# Shaping a nanobody against a cyclic nucleotide-binding domain protein

The target is a cyclic nucleotide-binding domain-containing protein from Actinomycetota: MTIDDLRALPLFADVSDAGLERLAECVAELERDPGQVIALPGDPGSGMFVIREGTVSVELRGDAPIELEDGNFFGELALLTPQATRIGRVRAATKVRLLSIPREDALALVESEPSVALKMLKEIARRFAGVPLDT

The starting binder is a nanobody (VHH): EVQLVESGGGLVQPGRSLTLSCAASGFTFSKYVMGWYRQAPGKQRELVAAIGSEVTYYADSVKGRFTISRDNAKNSIYLQMNSLRPEDTALYYCARFRIYLEYLIPDYWGQGTQVTVSS

Structure prediction before any mutation:
Amino acid sequence: MTIDDLRALPLFADVSDAGLERLAECVAELERDPGQVIALPGDPGSGMFVIREGTVSVELRGDAPIELEDGNFFGELALLTPQATRIGRVRAATKVRLLSIPREDALALVESEPSVALKMLKEIARRFAGVPLDT
Amino acid sequence: EVQLVESGGGLVQPGRSLTLSCAASGFTFSKYVMGWYRQAPGKQRELVAAIGSEVTYYADSVKGRFTISRDNAKNSIYLQMNSLRPEDTALYYCARFRIYLEYLIPDYWGQGTQVTVSS
């Protein structure tokens, strides 16, 4: 994956050249076909994912899954709070292309790149503001 | 305000059963995912089981032995613990959760009830 490909993602658009070089060395690319599982309940939270293309479905509430589309991210909560437990599934709703960022590299990125931290903070805040009271 | 009160802990022999209870007050109980954590001395607190309107979760270490249930009319959850082992010895906490995407985040805890499994 090239530095230009990474820079094209909104989350990384303002990352320093040095930050993009480090990111290019640690990301893994993966693809999933519709219906395939990306993240399972009970996973220890080995890192975060960024959606390059497609839509994922977050399945925790029974008949009301949340969809996340290209440019968005998930799995970040395990980086930020060890008490959070993944009990839902994340599944490809369409064919998806994802970046997987290992935990320590994702933490280092957030610590060294304020643009990433701010963009993640804004999206996390939006997710809390849009969530009904706890069901 | 929000209160979670656990009961039912005790000393039991390996292979025996216990039922833990948690009585909740101070919030609209049916709207929340509830669950049980445990913490053995010197170990991290771990999620044991959780239950919501359409969610049921068990840690791998307790699957097939423990059953969580809820009674919305009594504002209570229960943990039926069968085939107890010494490694189940811990302080068991009732918790209320918030949901964030695929995660549960605990926001209130009870004081805990001790379960000791020893011969």

The site combines target helix residues (L77, A78, I124, R127, F128), strand residues (I66, V90) and loops around L60 and T85. The binder reaches it mainly through CDR3, with help from CDR2. Numbering runs sequentially along each chain and follows no antibody scheme.

Every structure and every effect on binding here comes from computation rather than experiment. All mutations are in the binder, and each mutant is built from and compared with the incumbent, the best design so far.

## 1. Position 31

Changing K to E at position 31 leaves the ranking about level, so the starting design stays. This CDR1 lysine only grazes target D134, and the glutamate finds no lasting partner. The position seems too peripheral in this pose for charge reversal to matter.

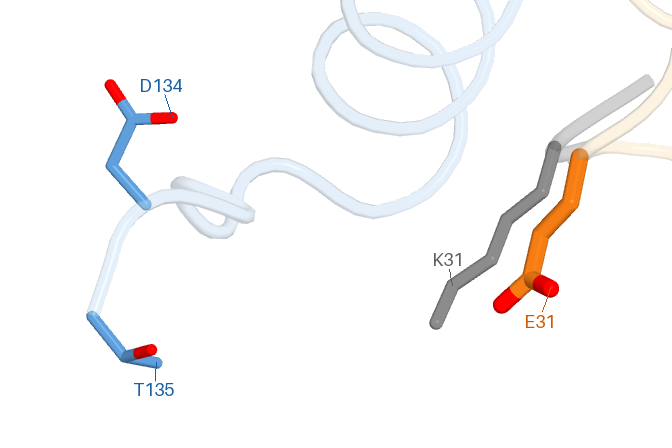
K to E at position 31 near target D134 and T135, with the old side chain gray, the new one orange and target residues blue. Only one of the repeated predictions is pictured each time, with dashes for its possible hydrogen bonds; the discussion ignores those that don't recur across predictions.

## 2. Position 99

With I to R at position 99, the mutant ranks lower. The isoleucine rests against target L60, whereas the arginine mutant cannot be placed reliably. A long, charged side chain probably suits this hydrophobic contact poorly.

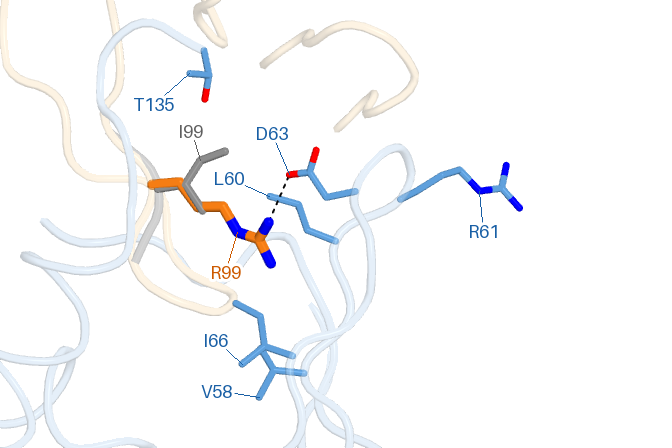
I to R at position 99, with target V58, L60, R61, D63 and I66.

## 3. Positions 31 and 54

Combining K to S at position 31 with E to R at position 54 makes no appreciable difference in silico, and neither is kept. Binder E54 sits near the like-charged target D63, and arginine turns that into a salt bridge while hydrogen bonding to the target G62 backbone. However, binder V55 leaves target L60 and S31 has no stable contact, so gains and losses may cancel.

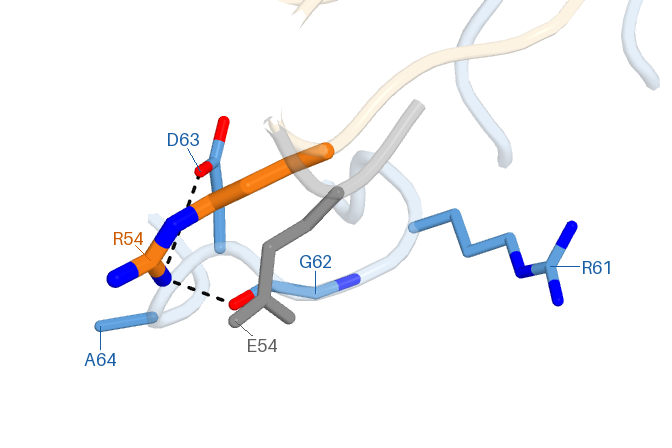
E to R at position 54, with target R61, G62, D63 and A64.

## 4. Positions 98 and 104

With R to L at position 98 and L to V at position 104, the modelled interaction gets much stronger, and this mutant becomes the incumbent. Position 98 trades a glancing contact with target F128 for one with V131. Valine at 104 keeps the leucine's backbone hydrogen bond to target T85 and its packing against I87.

Elsewhere, binder Y57 gains target P41 and G42, and binder F27 reaches target D134. The smaller, beta-branched valine may let the loop seat better, though this pair alone cannot separate the two mutations.

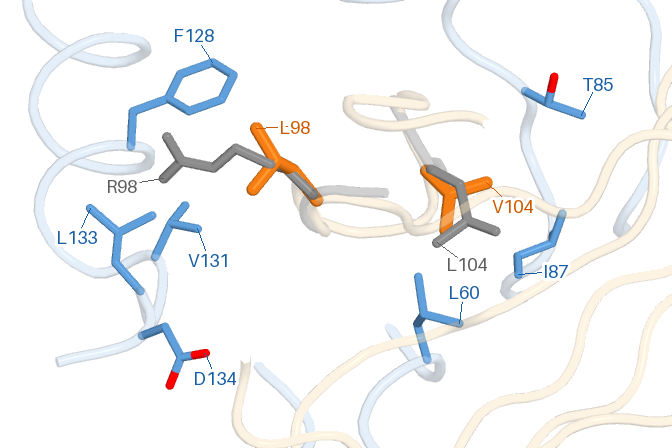
L to V at position 104 and R to L at position 98, with target T85, I87, F128 and V131.

## 5. Positions 98, 101 and 104

Together, L to R at position 98, L to G at position 101 and V to A at position 104 rank far lower. No dependable pose emerges. In the incumbent, L101 lies against target V58, I66 and R127, and V104 against target I87. Trimming both plausibly removes needed packing, but the restored arginine may also contribute.

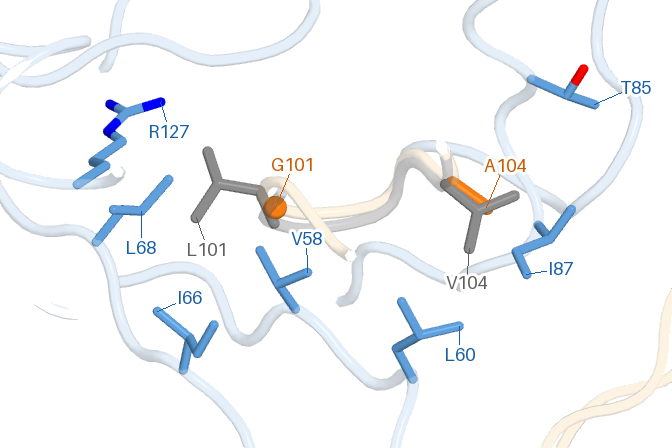
V to A at position 104 and L to G at position 101, with target V58, I66, T85, I87 and R127.

## 6. Positions 54, 102 and 105

The mutant carrying E to L at position 54, E to W at position 102 and I to Y at position 105 underperforms badly in silico. Its pose is uncertain, so only the old contacts guide us. Binder E102 forms a salt bridge with target R86 and backbone hydrogen bonds with I87 and G88. Tryptophan removes the charge and may crowd this spot. Tyrosine could likewise be too bulky where binder I105 meets target L77, A84 and F128.

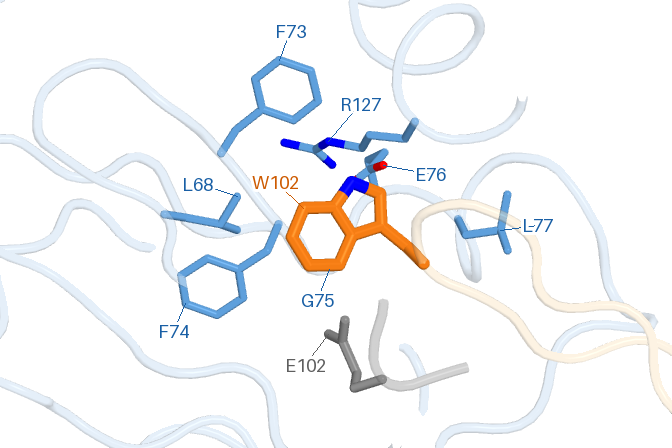
E to W at position 102, laid onto the incumbent's pose, with target F74, G75, E76, L77 and R127.

## 7. Positions 57, 101 and 103

The modelled interaction gets much weaker with Y to D at position 57, L to Y at position 101 and Y to M at position 103. Binder D57 keeps target I87 but loses P41 and G42. Methionine at 103 preserves most of the packing, yet cannot make the tyrosine's hydrogen bonds to target R86 and the G75 backbone. Binder Y101 adds target L68, which apparently does not offset these losses.

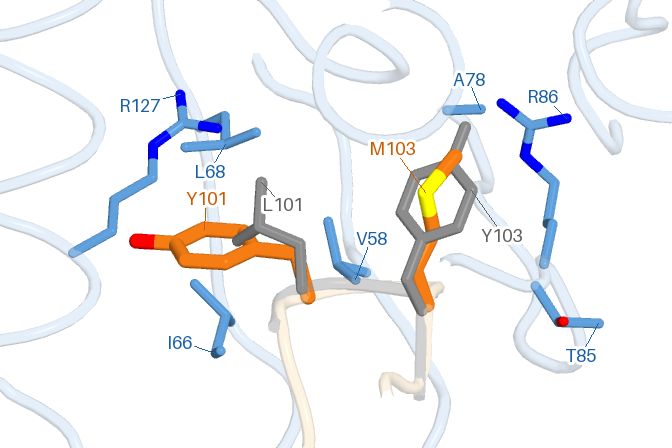
Y to M at position 103 and L to Y at position 101, with target I66, L68, A78, T85 and R86.

## 8. Position 97

The single mutation F to L at position 97 outperforms the incumbent in silico and is carried forward. Neither residue holds a contact with the target. Binder K31 replaces F27 against target D134, while binder I105 loses target A84 and F128. These shifts do not explain the gain, which may come from how CDR3 is supported.

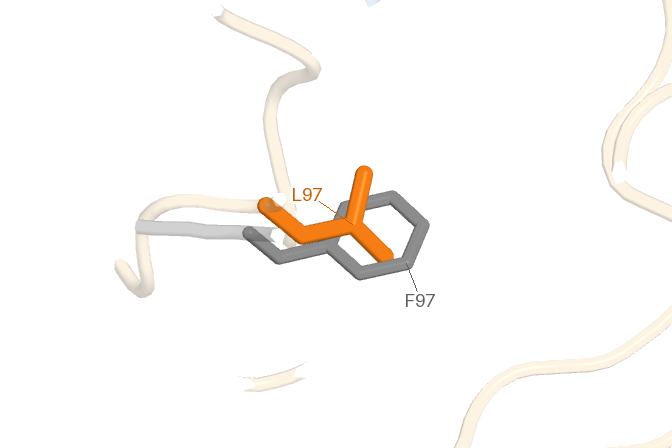
F to L at position 97, with no target residue near enough to draw.

## 9. Position 104

Reverting V to L at position 104 ranks far lower, so valine stays. The backbone bond to target T85 and packing on I87 persist, but binder V55 loses target L60 and binder Y57 loses target P41. New hydrogen bonds to target D134 do not rescue the mutant. This isolates position 104 and suggests that leucine's extra bulk shifts the neighbouring CDR2 contacts.

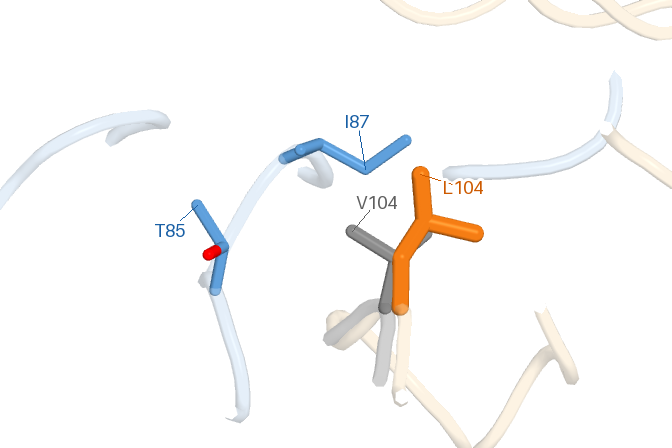
V to L at position 104, with target T85 and I87.

## 10. Position 106

On changing P to L at position 106, the modelled interaction gets weaker. Proline lies against target Q83, and leucine makes no lasting contact. Losing the rigid ring may also loosen the end of CDR3.

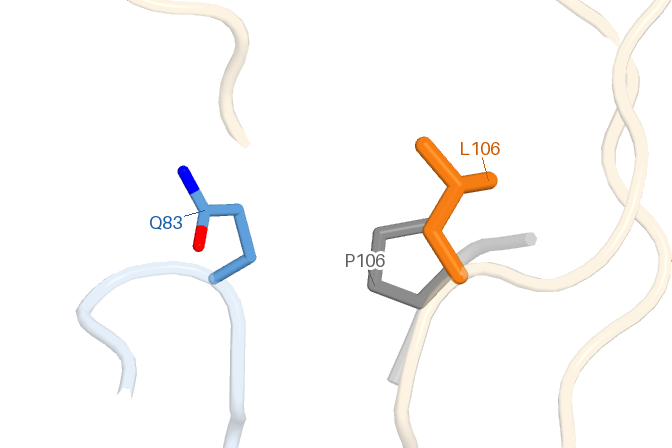
P to L at position 106, with target Q83.

## 11. Positions 54, 56 and 105

With E to R at position 54, T to I at position 56 and I to L at position 105, the mutant ranks higher and becomes the incumbent. Binder R54 forms a salt bridge with target D63 and a backbone hydrogen bond with G62, despite lying against the positive target R61. Position 56 remains off the interface, and position 105 moves from target L77 to F128. Binder K31, V33 and S53 make new contacts with target D134.

The charge pairing is attractive, but R54 brought no net gain in mutant 3, so the credit belongs to the set.

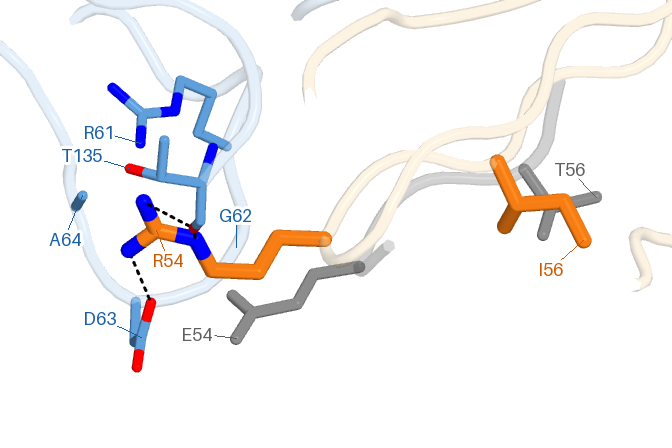
E to R at position 54 and T to I at position 56, with target R61, G62 and D63.

## 12. Positions 31, 52 and 99

The combination of K to E at position 31, G to Y at position 52 and I to V at position 99 underperforms in silico. Binder Y52 gains target R61, but binder positions 31, 33, 53 and 99 all let go of target D134. Glutamate at 31, tolerated earlier, may be less welcome now that CDR1 lies against this aspartate, although either other mutation could be responsible.

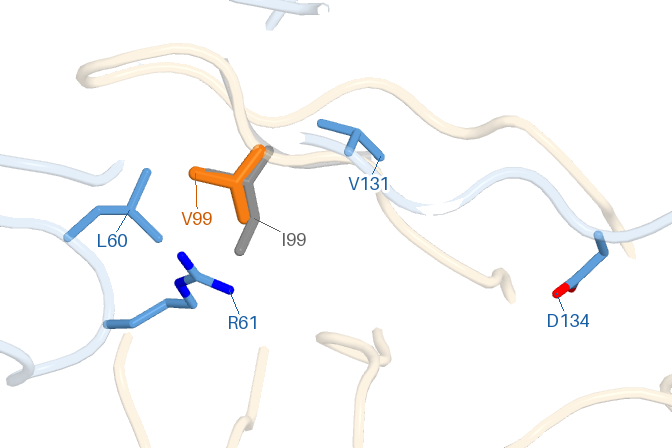
I to V at position 99, with target L60, R61, V131 and D134.

## 13. Position 99

Changing I to L at position 99 ranks lower. Isoleucine touches target L60, R61 and D134, while leucine retains only L60. Binder V55 also loses target L60. Since the two side chains are isomers, the position of the branch appears to matter.

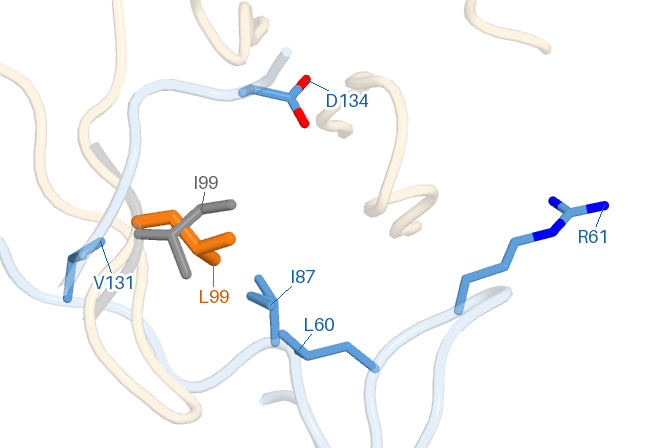
I to L at position 99, with target L60, R61, I87, V131 and D134.

## 14. Positions 31, 99 and 104

With K to R at position 31, I to L at position 99 and V to L at position 104, the modelled interaction gets much weaker. Arginine preserves the lysine's contacts with target L133 and D134. Binder L99 again keeps only target L60, while L104 retains target T85 and I87. Each leucine was unfavorable alone, making them the likely cause.

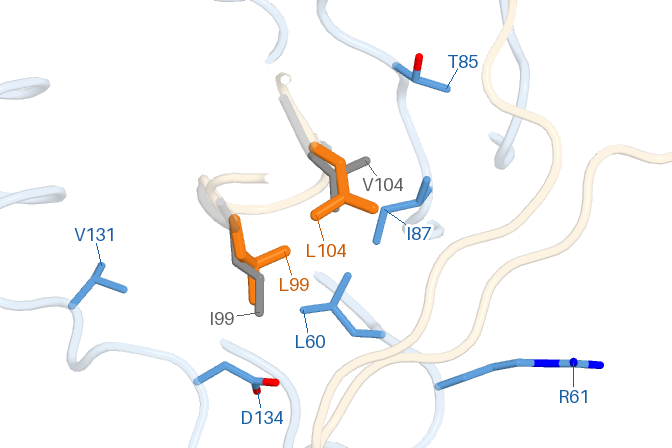
I to L at position 99 and V to L at position 104, with target L60, R61, T85 and I87.

## 15. Positions 53 and 100

Pairing S to P at position 53 with Y to R at position 100 ranks far lower. Binder Y100 hydrogen bonds to target E76 and R127 and nestles against L77, I124 and F128. Arginine reaches only target F128 and V131, perhaps repelled by R127. Proline, lacking both a hydroxyl and a backbone NH, forfeits the serine's hydrogen bonds to target D134. Either loss could be costly.

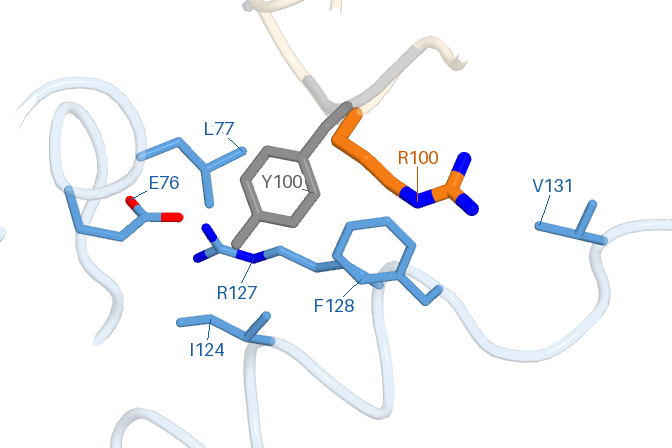
Y to R at position 100, with target E76, L77, I124, R127 and F128.

## 16. Position 52

The mutant with G to L at position 52 underperforms in silico. Glycine just brushes target D134, and leucine finds no stable partner. Binder K31, Y32 and V33 lose contacts with target L133 and D134, suggesting that a bulky side chain here displaces the target's tail.

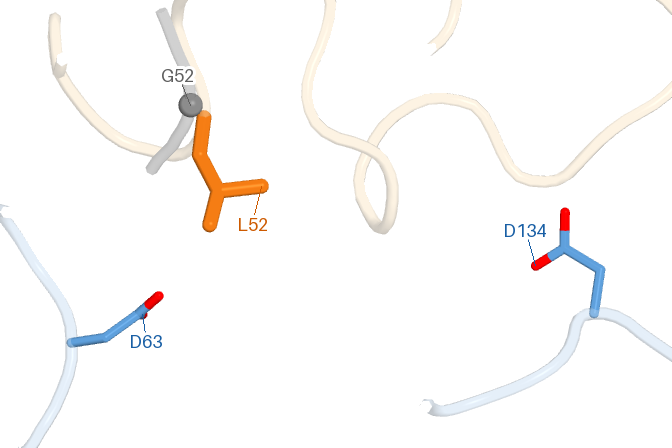
G to L at position 52, with target D63 and D134.

## What the target wants

The best design is mutant 11, which ranks far higher than the start and carries R54, I56, L97, L98, V104 and L105: EVQLVESGGGLVQPGRSLTLSCAASGFTFSKYVMGWYRQAPGKQRELVAAIGSRVIYYADSVKGRFTISRDNAKNSIYLQMNSLRPEDTALYYCARLLIYLEYVLPDYWGQGTQVTVSS

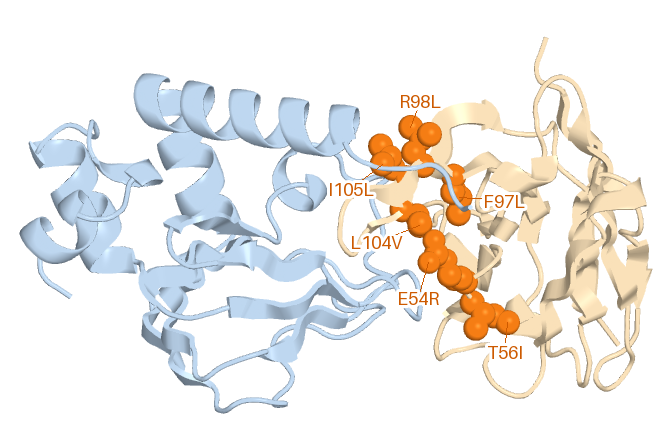
The final complex, with the target pale blue, the binder pale orange and side chains that differ from the start as orange spheres.

The predictions favor an interface centred on binder CDR3. Tyrosines at 100 and 103 combine packing with hydrogen bonds, L101 covers target I66, and E102 pairs with target R86. These four were only changed alongside other positions, so their roles are inferred largely from contacts. Single mutations give firmer support to beta-branched I99 and V104, to proline at 106 and to leucine at 97.

Around this core, the favored design sets binder Y57 against target P41 and I87, and binder R54 beside target D63. Binder K31 and S53 hydrogen bond to target D134, with glycine at 52 apparently leaving room.

The predictions argue against leucine at 99 or 104, arginine at 99, bulk at 52, and combinations that strip the CDR3 core of its packing or polar bonds.